Shaping a nanobody against a PepSY domain-containing protein

A histidine, whose ring can both stack and form hydrogen bonds, sits just ahead of a proline, a leucine and two arginines on a strand of our target, a PepSY domain-containing protein from a mine drainage metagenome. Nothing here has been tested at the bench: the structures and the effects on binding are all computed.

Target sequence: MRIRHIVIAISLVTLSTPLLARTFNCTNLDKAHWLPAGEMQNKLVQQGYQVISLNPDNTCYKAVLKTRNGQKFEGIYDPVEGHPLRRQSM

Starting nanobody: QVQLQESGGGLVQPGGSLRLSCAASGSIARPDTMGWYRQVPGKERELVATIFIDGEPHFADSARGRFTISRGNAKNTVYLQMNNLKPEDTAVYYCWSHGDRGGRGNTWGQGTQVTVSS

Structure prediction before any mutation:
Amino acid sequence: MRIRHIVIAISLVTLSTPLLARTFNCTNLDKAHWLPAGEMQNKLVQQGYQVISLNPDNTCYKAVLKTRNGQKFEGIYDPVEGHPLRRQSM
Amino acid sequence: QVQLQESGGGLVQPGGSLRLSCAASGSIARPDTMGWYRQVPGKERELVATIFIDGEPHFADSARGRFTISRGNAKNTVYLQMNNLKPEDTAVYYCWSHGDRGGRGNTWGQGTQVTVSS
């Protein structure tokens, strides 16, 4: 009986990013508390990025950015205070 | 609930190195993201580096190439190795974490002073 609960929970799949991605949460605050997209974009430009795109995605802002040396990456940002939470190279 | 304790700050000459450490403790010891911000008096707190739980780092331009960031094996600590320090790196360095409660919430440490002076 107990074994069934454990097997289902783990599924042994190195439950890395897929489970974290489905439960990943940037904020529990509603969108009234989010930085307006323009302000978020301004923060990213001030950090030295060219902003290719910036869109809400679930509880996050997802941005495609280009560095000064031309490298593109995707960033996941806390939409309330604008903290970078995760970066993926493209 | 989650507390961050920094250590490793101090006085160093230009060109020197320091290693900052930060330990998370409390009810959730494995934040999704940990990192470092710094603040010069009279200025806003600025990003230095962050690192996700899988080890993927993110650096501000001022830190790239000179600093490295890593997490301990238990994922509850973050280290900032600062090399080739310059007077401009003088600031209070704050440990920061996100996701200490189901992927939400920000936590700040109390800060550790780094002074780079000849």

Numbering runs sequentially along each chain and follows no antibody scheme. That histidine is the target's His83, and the starting binder meets it with Tyr37, Trp96 and Trp108. Each trial makes substitutions in the binder and compares the result with the reference, the best design so far.

Does the variant with leucine in place of Phe52 and arginine in place of Gly103 bind more tightly than the starting design? Prediction: no, binding is weaker. Phe52, in CDR2, rests against the target's Arg86, while Gly103, in CDR3, only grazes its Asn25 and Cys26. The variant cannot be placed reliably, so we can neither read its contacts nor blame either substitution alone.

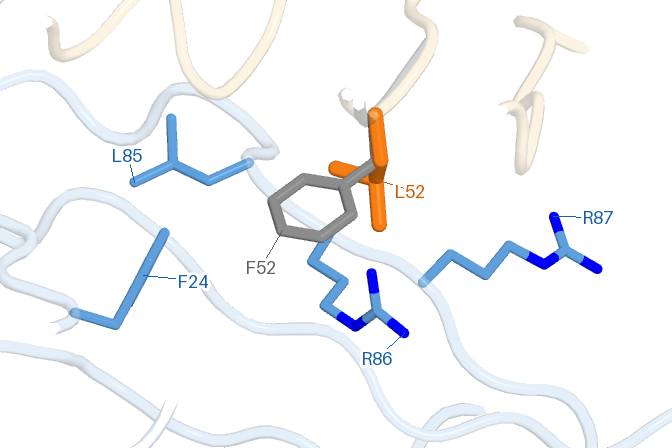
Leucine in place of Phe52, overlaid on the reference pose near target Leu85, Arg86 and Arg87, with the old side chain gray, the new one orange and target residues blue. Throughout, dashed lines are the polar contacts of just the one model drawn; some don't hold up in repeat predictions, and the text doesn't count them.

Does arginine in place of Trp96 make the binder stickier? Prediction: no, less sticky. This CDR3 tryptophan lies against the target's His83 and Leu85, and with arginine no dependable pose emerges. A flexible, charged chain is probably a poor replacement for a broad ring on that surface.

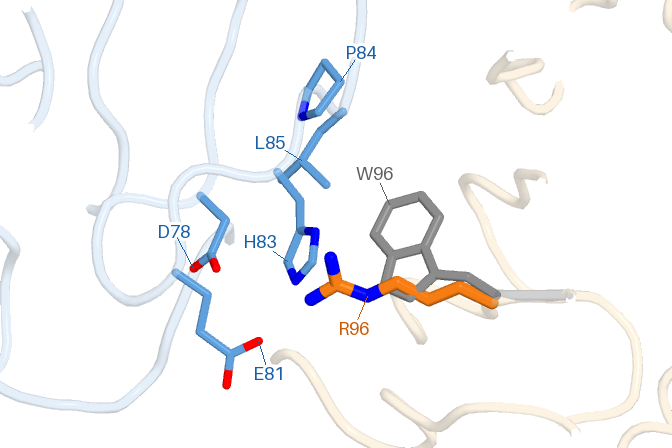
Arginine in place of Trp96, overlaid on the reference pose near target His83, Pro84 and Leu85.

Do leucine in place of Phe59 and proline in place of Asn106 bring about stronger binding? Prediction: no, binding weakens. Phe59 in CDR2 brushes the target's Tyr49, and Asn106 in CDR3 brushes its Asp78, Glu81 and His83. The variant's position is uncertain. Such light contacts explain little, though proline might distort the loop.

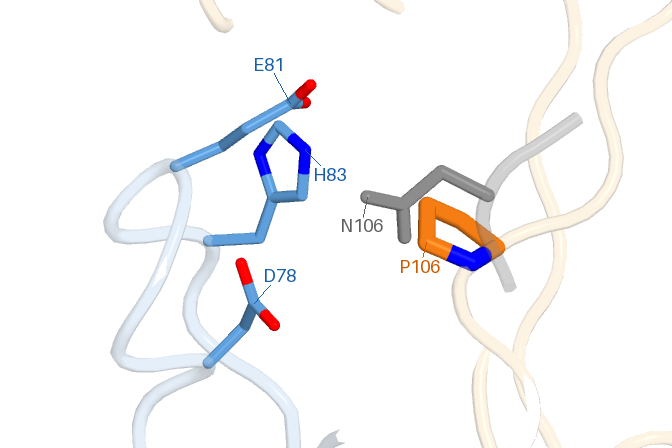
Proline in place of Asn106, near target Asp78, Glu81 and His83.

Is binding gained or reduced with asparagine in place of both Asp32 and Thr33, and isoleucine in place of Phe52? Prediction: reduced. In CDR1, Asp32 leans on the target's Phe24, while Thr33 touches its Leu85 and hydrogen bonds to that residue's backbone. With both altered, along with the ring facing target Arg86, no clear pose remains and the causes cannot be separated.

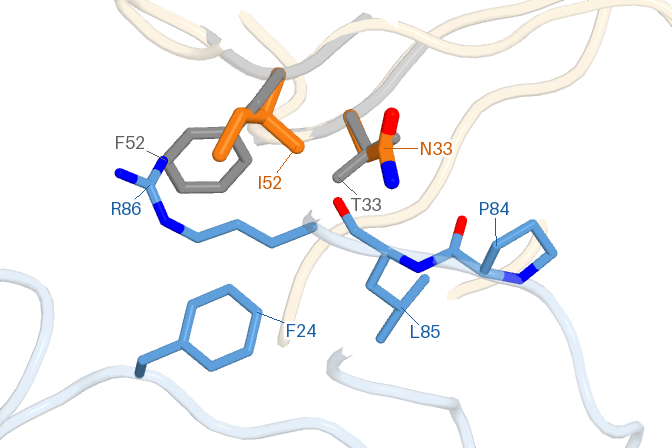
Isoleucine in place of Phe52 and asparagine in place of Thr33, overlaid on the reference pose near target Phe24, Leu85 and Arg86.

Tyrosine in place of Asn106 would impair recognition of the target: true? Prediction: true, recognition is impaired. Asparagine only skims the target's Asp78, Glu81 and His83, and the tyrosine variant finds no settled position. A rigid ring may be hard to accommodate beside this polar patch.

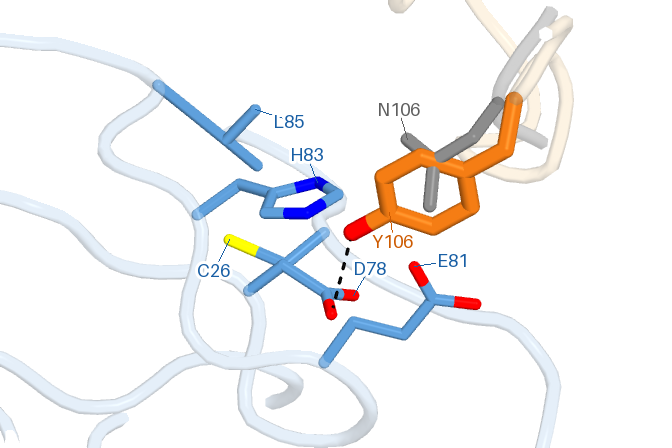
Tyrosine in place of Asn106, near target Asp78, Glu81 and His83.

With serine in place of Thr33, phenylalanine in place of Asp100 and serine in place of Gly103, does the binder hold more tightly? Prediction: yes, it binds more tightly. Ser33 gives up the hydrogen bond to the target's Leu85, position 100 makes no lasting contact before or after, and Ser103 just reaches the target's Asn28. These contacts do not explain the gain. All three substitutions enter the new reference.

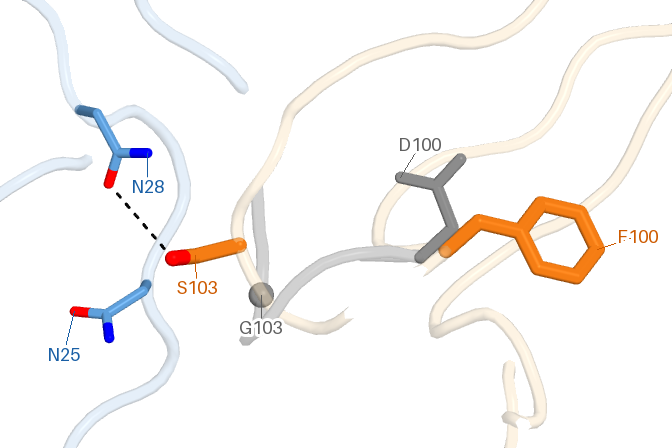
Serine in place of Gly103 and phenylalanine in place of Asp100, with target Asn25 and Asn28.

Do methionine in place of Asp32 and glutamine in place of Phe52 make the binder stickier? Prediction: no, far less sticky. In this reference Phe52 spreads across the target's Pro84 through Arg87, and Asp32 still meets its Phe24. The variant has no trustworthy pose. Making position 52 polar could be costly, but so could removing the charge at 32.

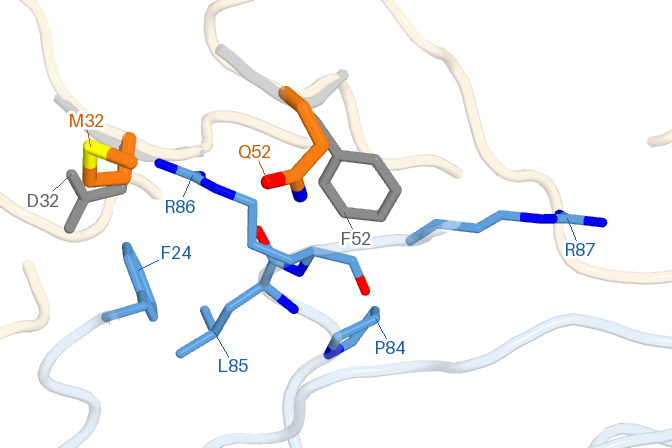
Glutamine in place of Phe52 and methionine in place of Asp32, overlaid on the reference pose near target Phe24 and Pro84 through Arg87.

Does tyrosine in place of His58 bring about stronger binding? Prediction: no, binding weakens. This CDR2 histidine hydrogen bonds to the target's Tyr49 and Arg87 and sits against its Pro84. With tyrosine the pose becomes doubtful, perhaps because the longer side chain cannot reproduce those bonds in this arrangement.

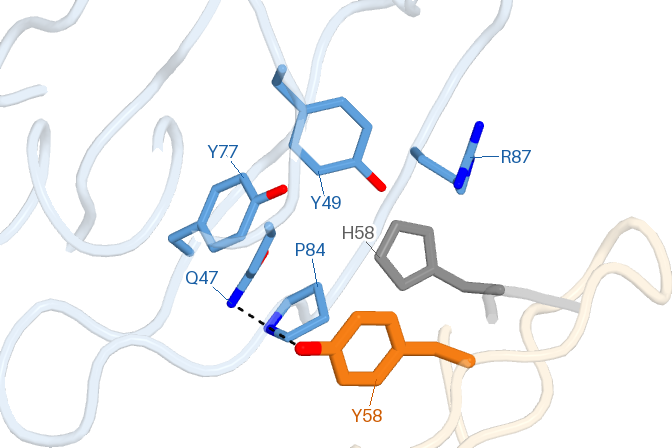
Tyrosine in place of His58, near target Tyr49, Pro84 and Arg87.

Is binding gained or reduced with arginine in place of Asn106? Prediction: reduced. Asn106 now hydrogen bonds to the target's Glu81. A positive charge looks attractive beside that acid, yet the variant cannot be positioned with confidence. Complementary charge alone seems insufficient in this reference.

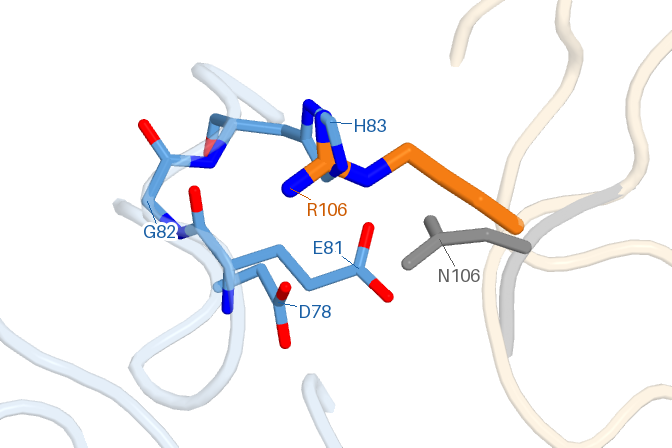
Arginine in place of Asn106, overlaid on the reference pose near target Asp78, Glu81 and His83.

Tyrosine in place of Phe52 would impair recognition: true? Prediction: true, recognition suffers. The new ring covers the same target stretch, Pro84 through Arg87. The binder's Asp32 gains a salt bridge to target Arg86, Ser33 bonds to the backbone of target Pro84, and Leu47 reaches target Gln47, while His98 loses its bond to the backbone of target Cys26. The contacts give no clear reason for the decline, though the added hydroxyl may be awkward to bury.

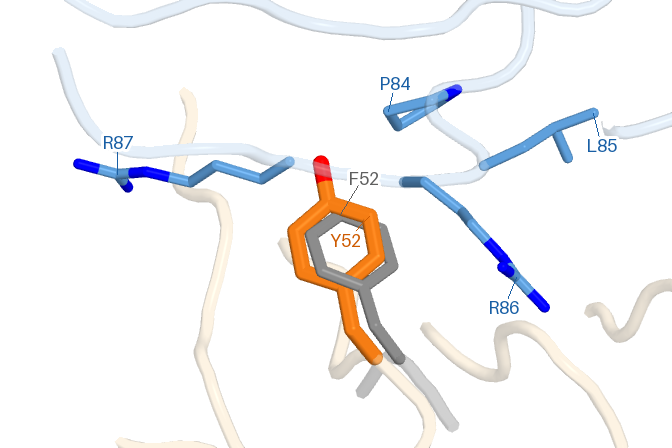
Tyrosine in place of Phe52, against target Pro84 through Arg87.

Does the variant with isoleucine in place of Phe52 and phenylalanine in place of Ser103 bind more tightly? Prediction: no, binding is weaker. The ring lying along the target's strand gives way to a branched chain, and a small residue near the target's Asn28 becomes bulky. No reliable pose results, and either change could be responsible.

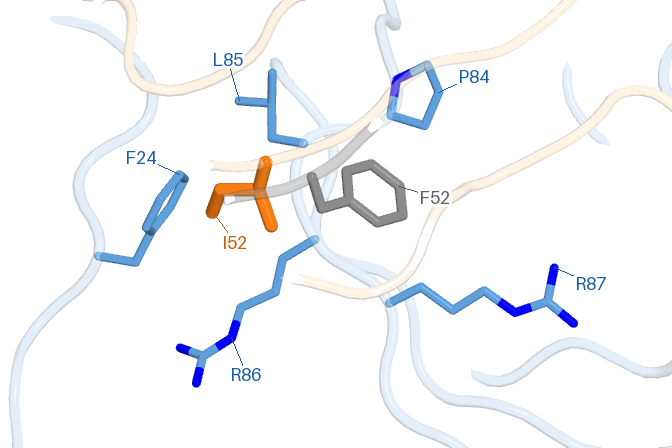
Isoleucine in place of Phe52, near target Phe24 and Pro84 through Arg87.

Does tryptophan in place of His98 make the binder stickier? Prediction: yes, far stickier. This CDR3 position loses its hydrogen bond to the backbone of target Cys26, but keeps contact with the target's Cys26 and Leu85 and now reaches its Phe24. The larger ring probably fills a hydrophobic space better. The binder's Asp32 also pairs with target Arg86, while Ser33 and Thr50 engage target Pro84. Trp98 joins the reference.

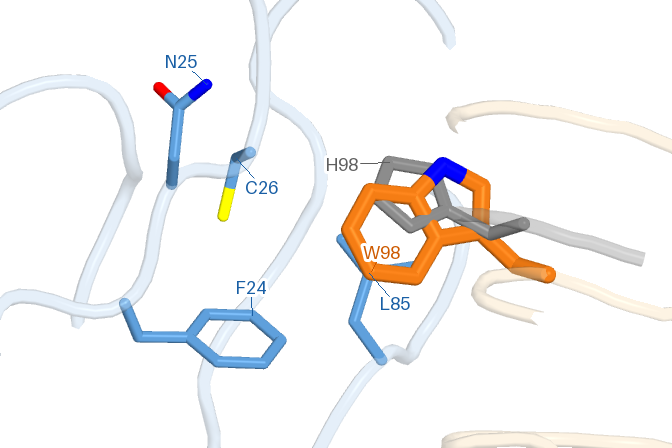
Tryptophan in place of His98, among target Phe24, Asn25, Cys26 and Leu85.

Do tyrosine in place of His58 and valine in place of Trp98 bring about stronger binding? Prediction: no, binding weakens greatly. The binder adopts a different pose. Position 58 trades hydrogen bonds with the target's Tyr49 and Tyr77 for one with its His83, and Val98 scarcely reaches the target's Leu85 and Arg86. Losing the large ring is a likely contributor, though this trial does not isolate it.

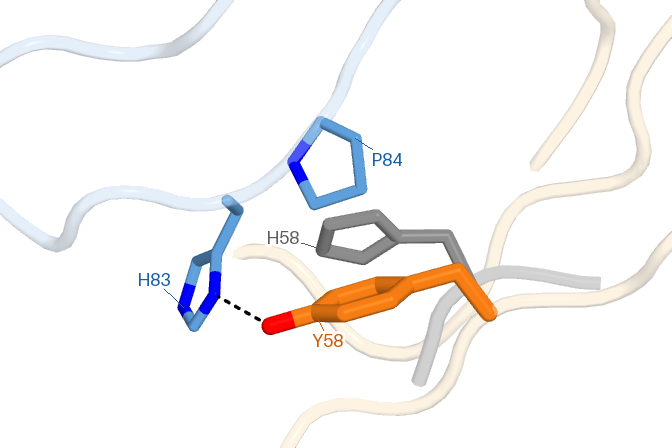
Tyrosine in place of His58, with the old binder overlaid on the new pose, near target His83 and Pro84.

Is binding gained or reduced with aspartate in place of Glu56, phenylalanine in place of His58 and leucine in place of Trp96? Prediction: greatly reduced. The side chain facing target Arg87 is shortened, the one bonding to target Tyr49 and Tyr77 loses its polar atoms, and the ring on target His83 and Leu85 disappears. The pose is unresolved, and any of these could matter.

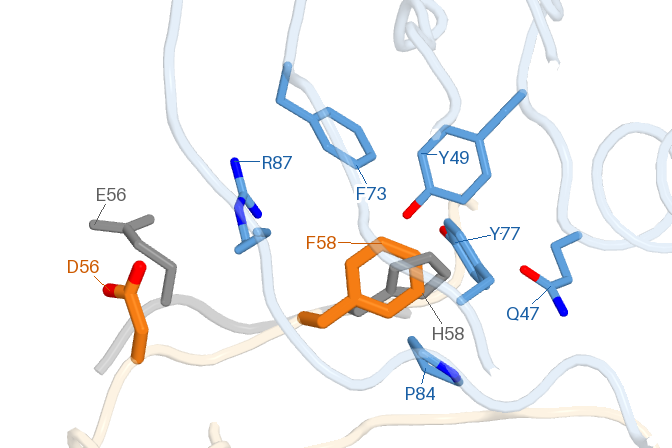
Phenylalanine in place of His58 and aspartate in place of Glu56, near target Tyr49, Tyr77, Pro84 and Arg87.

Tyrosine in place of Thr50, with leucine in place of Phe59, would impair recognition: true? Prediction: true, and severely. In CDR2, Thr50 sits against the target's Pro84, and Phe59 bonds through its backbone to the target's Tyr49. No credible pose is found. Tyrosine may crowd the proline, but Leu59 has now appeared in two weaker variants and is also suspect.

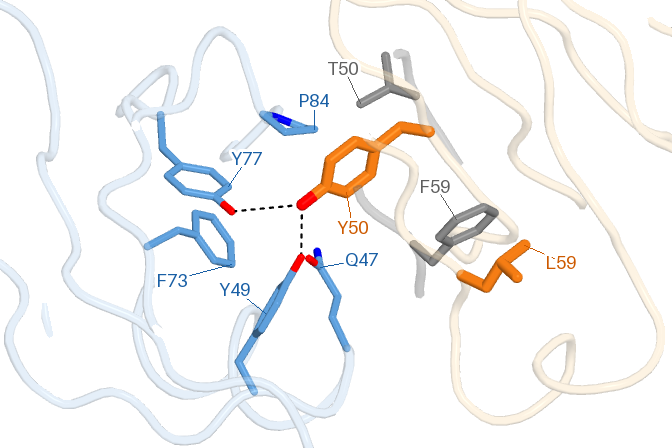
Tyrosine in place of Thr50 and leucine in place of Phe59, near target Tyr49 and Pro84.

With leucine in place of Phe52 and arginine in place of Asn106, does the binder hold more tightly? Prediction: yes, it binds more tightly. Leu52 keeps contact with the target's Pro84, Leu85 and Arg87. Arg106 exchanges a hydrogen bond to target Glu81 for a salt bridge with Asp78, retaining a bond to His83.

The pose shifts: the binder's Tyr37 and Leu47 reach target Glu81, Leu47 leaves target Pro84, Asp32 leaves target Phe24, and Ser33 moves its bond to the backbone of target Leu85. Both substitutions appeared in weaker variants earlier, so the predicted benefit may depend on their pairing or on changes made since, such as Trp98. Both are carried forward.

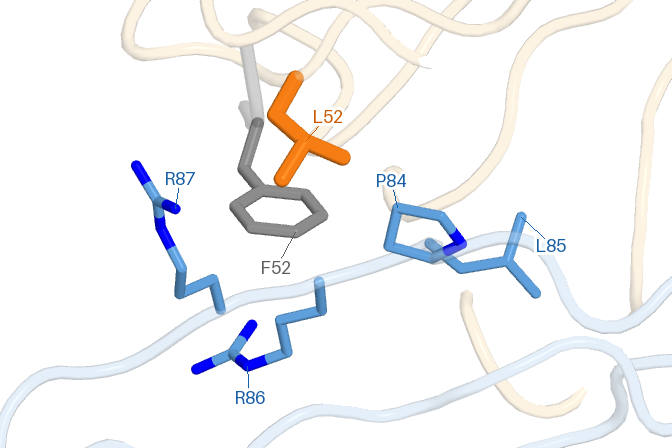
Leucine in place of Phe52, beside target Pro84 through Arg87.

Do asparagine in place of Asp32 and aspartate in place of Leu52 make the binder stickier? Prediction: no, far less sticky. Asn32 loses the salt bridge with target Arg86 and finds no steady partner, while Asp52 touches only target Leu85 in a changed pose. An acid at 52 apparently cannot make up for the lost charge pair and nonpolar contact.

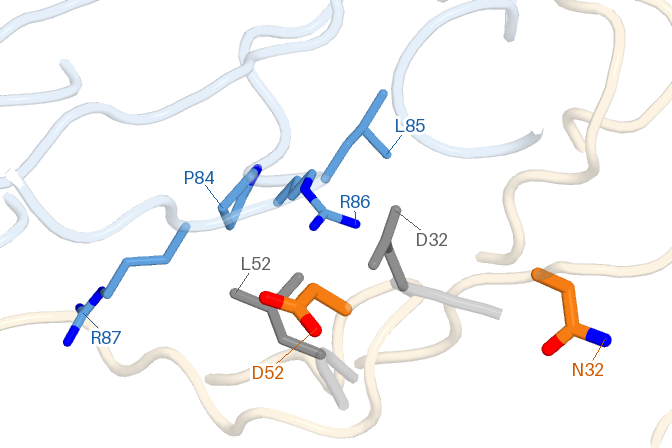
Aspartate in place of Leu52 and asparagine in place of Asp32, near target Pro84 through Arg87.

Does tyrosine in place of His58 bring about stronger binding in this reference? Prediction: no, binding about matches it. Both rings rest on the target's His83 and Pro84, and tyrosine adds a hydrogen bond to its Lys43. Histidine no longer has the hydrogen bonds it made earlier, which may be why replacing it now costs nothing evident. The reference keeps His58.

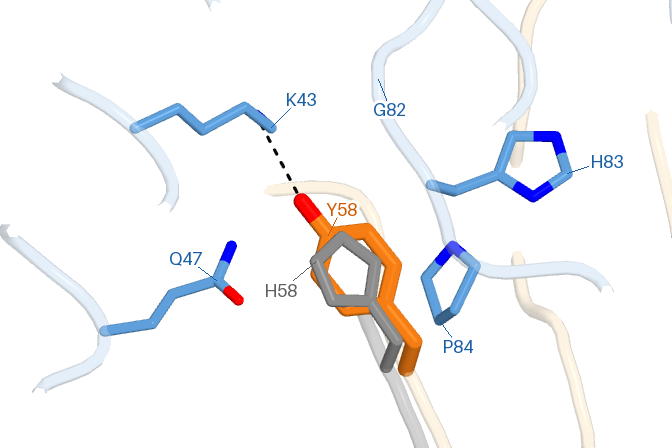
Tyrosine in place of His58, near target Lys43, His83 and Pro84.

The best design overall carries Ser33, Leu52, Trp98, Phe100, Ser103 and Arg106. It is predicted to bind far better than the start, and its interface is modelled with confidence.

Final nanobody: QVQLQESGGGLVQPGGSLRLSCAASGSIARPDSMGWYRQVPGKERELVATILIDGEPHFADSARGRFTISRGNAKNTVYLQMNNLKPEDTAVYYCWSWGFRGSRGRTWGQGTQVTVSS

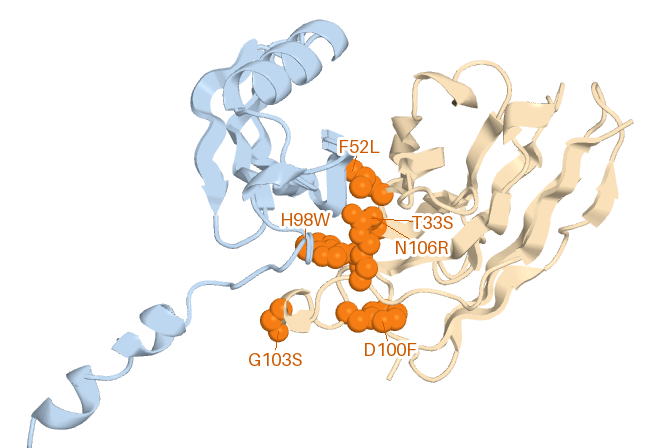
The whole final complex, with the target pale blue, the binder pale orange and side chains that differ from the start as orange spheres.

What, then, does this target want? The predictions favor a binder that covers its strand from His83 to Arg87 with large rings in CDR3. Trp96 lies on target His83 and Leu85, and Trp98, the clearest single gain, reaches target Phe24, Ile76, Leu85 and Arg86. Position 52 suits a nonpolar side chain: phenylalanine, or leucine in the company of Trp98 and Arg106.

Around that core, the favored design matches charges: binder Asp32 with target Arg86, Glu56 with target Arg87, and Arg106 with target Asp78, the last only in a suitable context. The binder's Tyr37, Thr50 and Arg106 hydrogen bond to target His83, small Ser33 bonds to the backbone of target Leu85, and the backbone of Gly102 and Ser103 meets target Asn25. In this pose, position 58 accepts histidine or tyrosine.

The predictions argue against replacing either tryptophan, putting polar groups at 52, removing the acid at 32 or adding bulk at 50 and 103, though most of these warnings come from combined substitutions. They also favor retesting a substitution once the pose has moved, since its surroundings may have changed.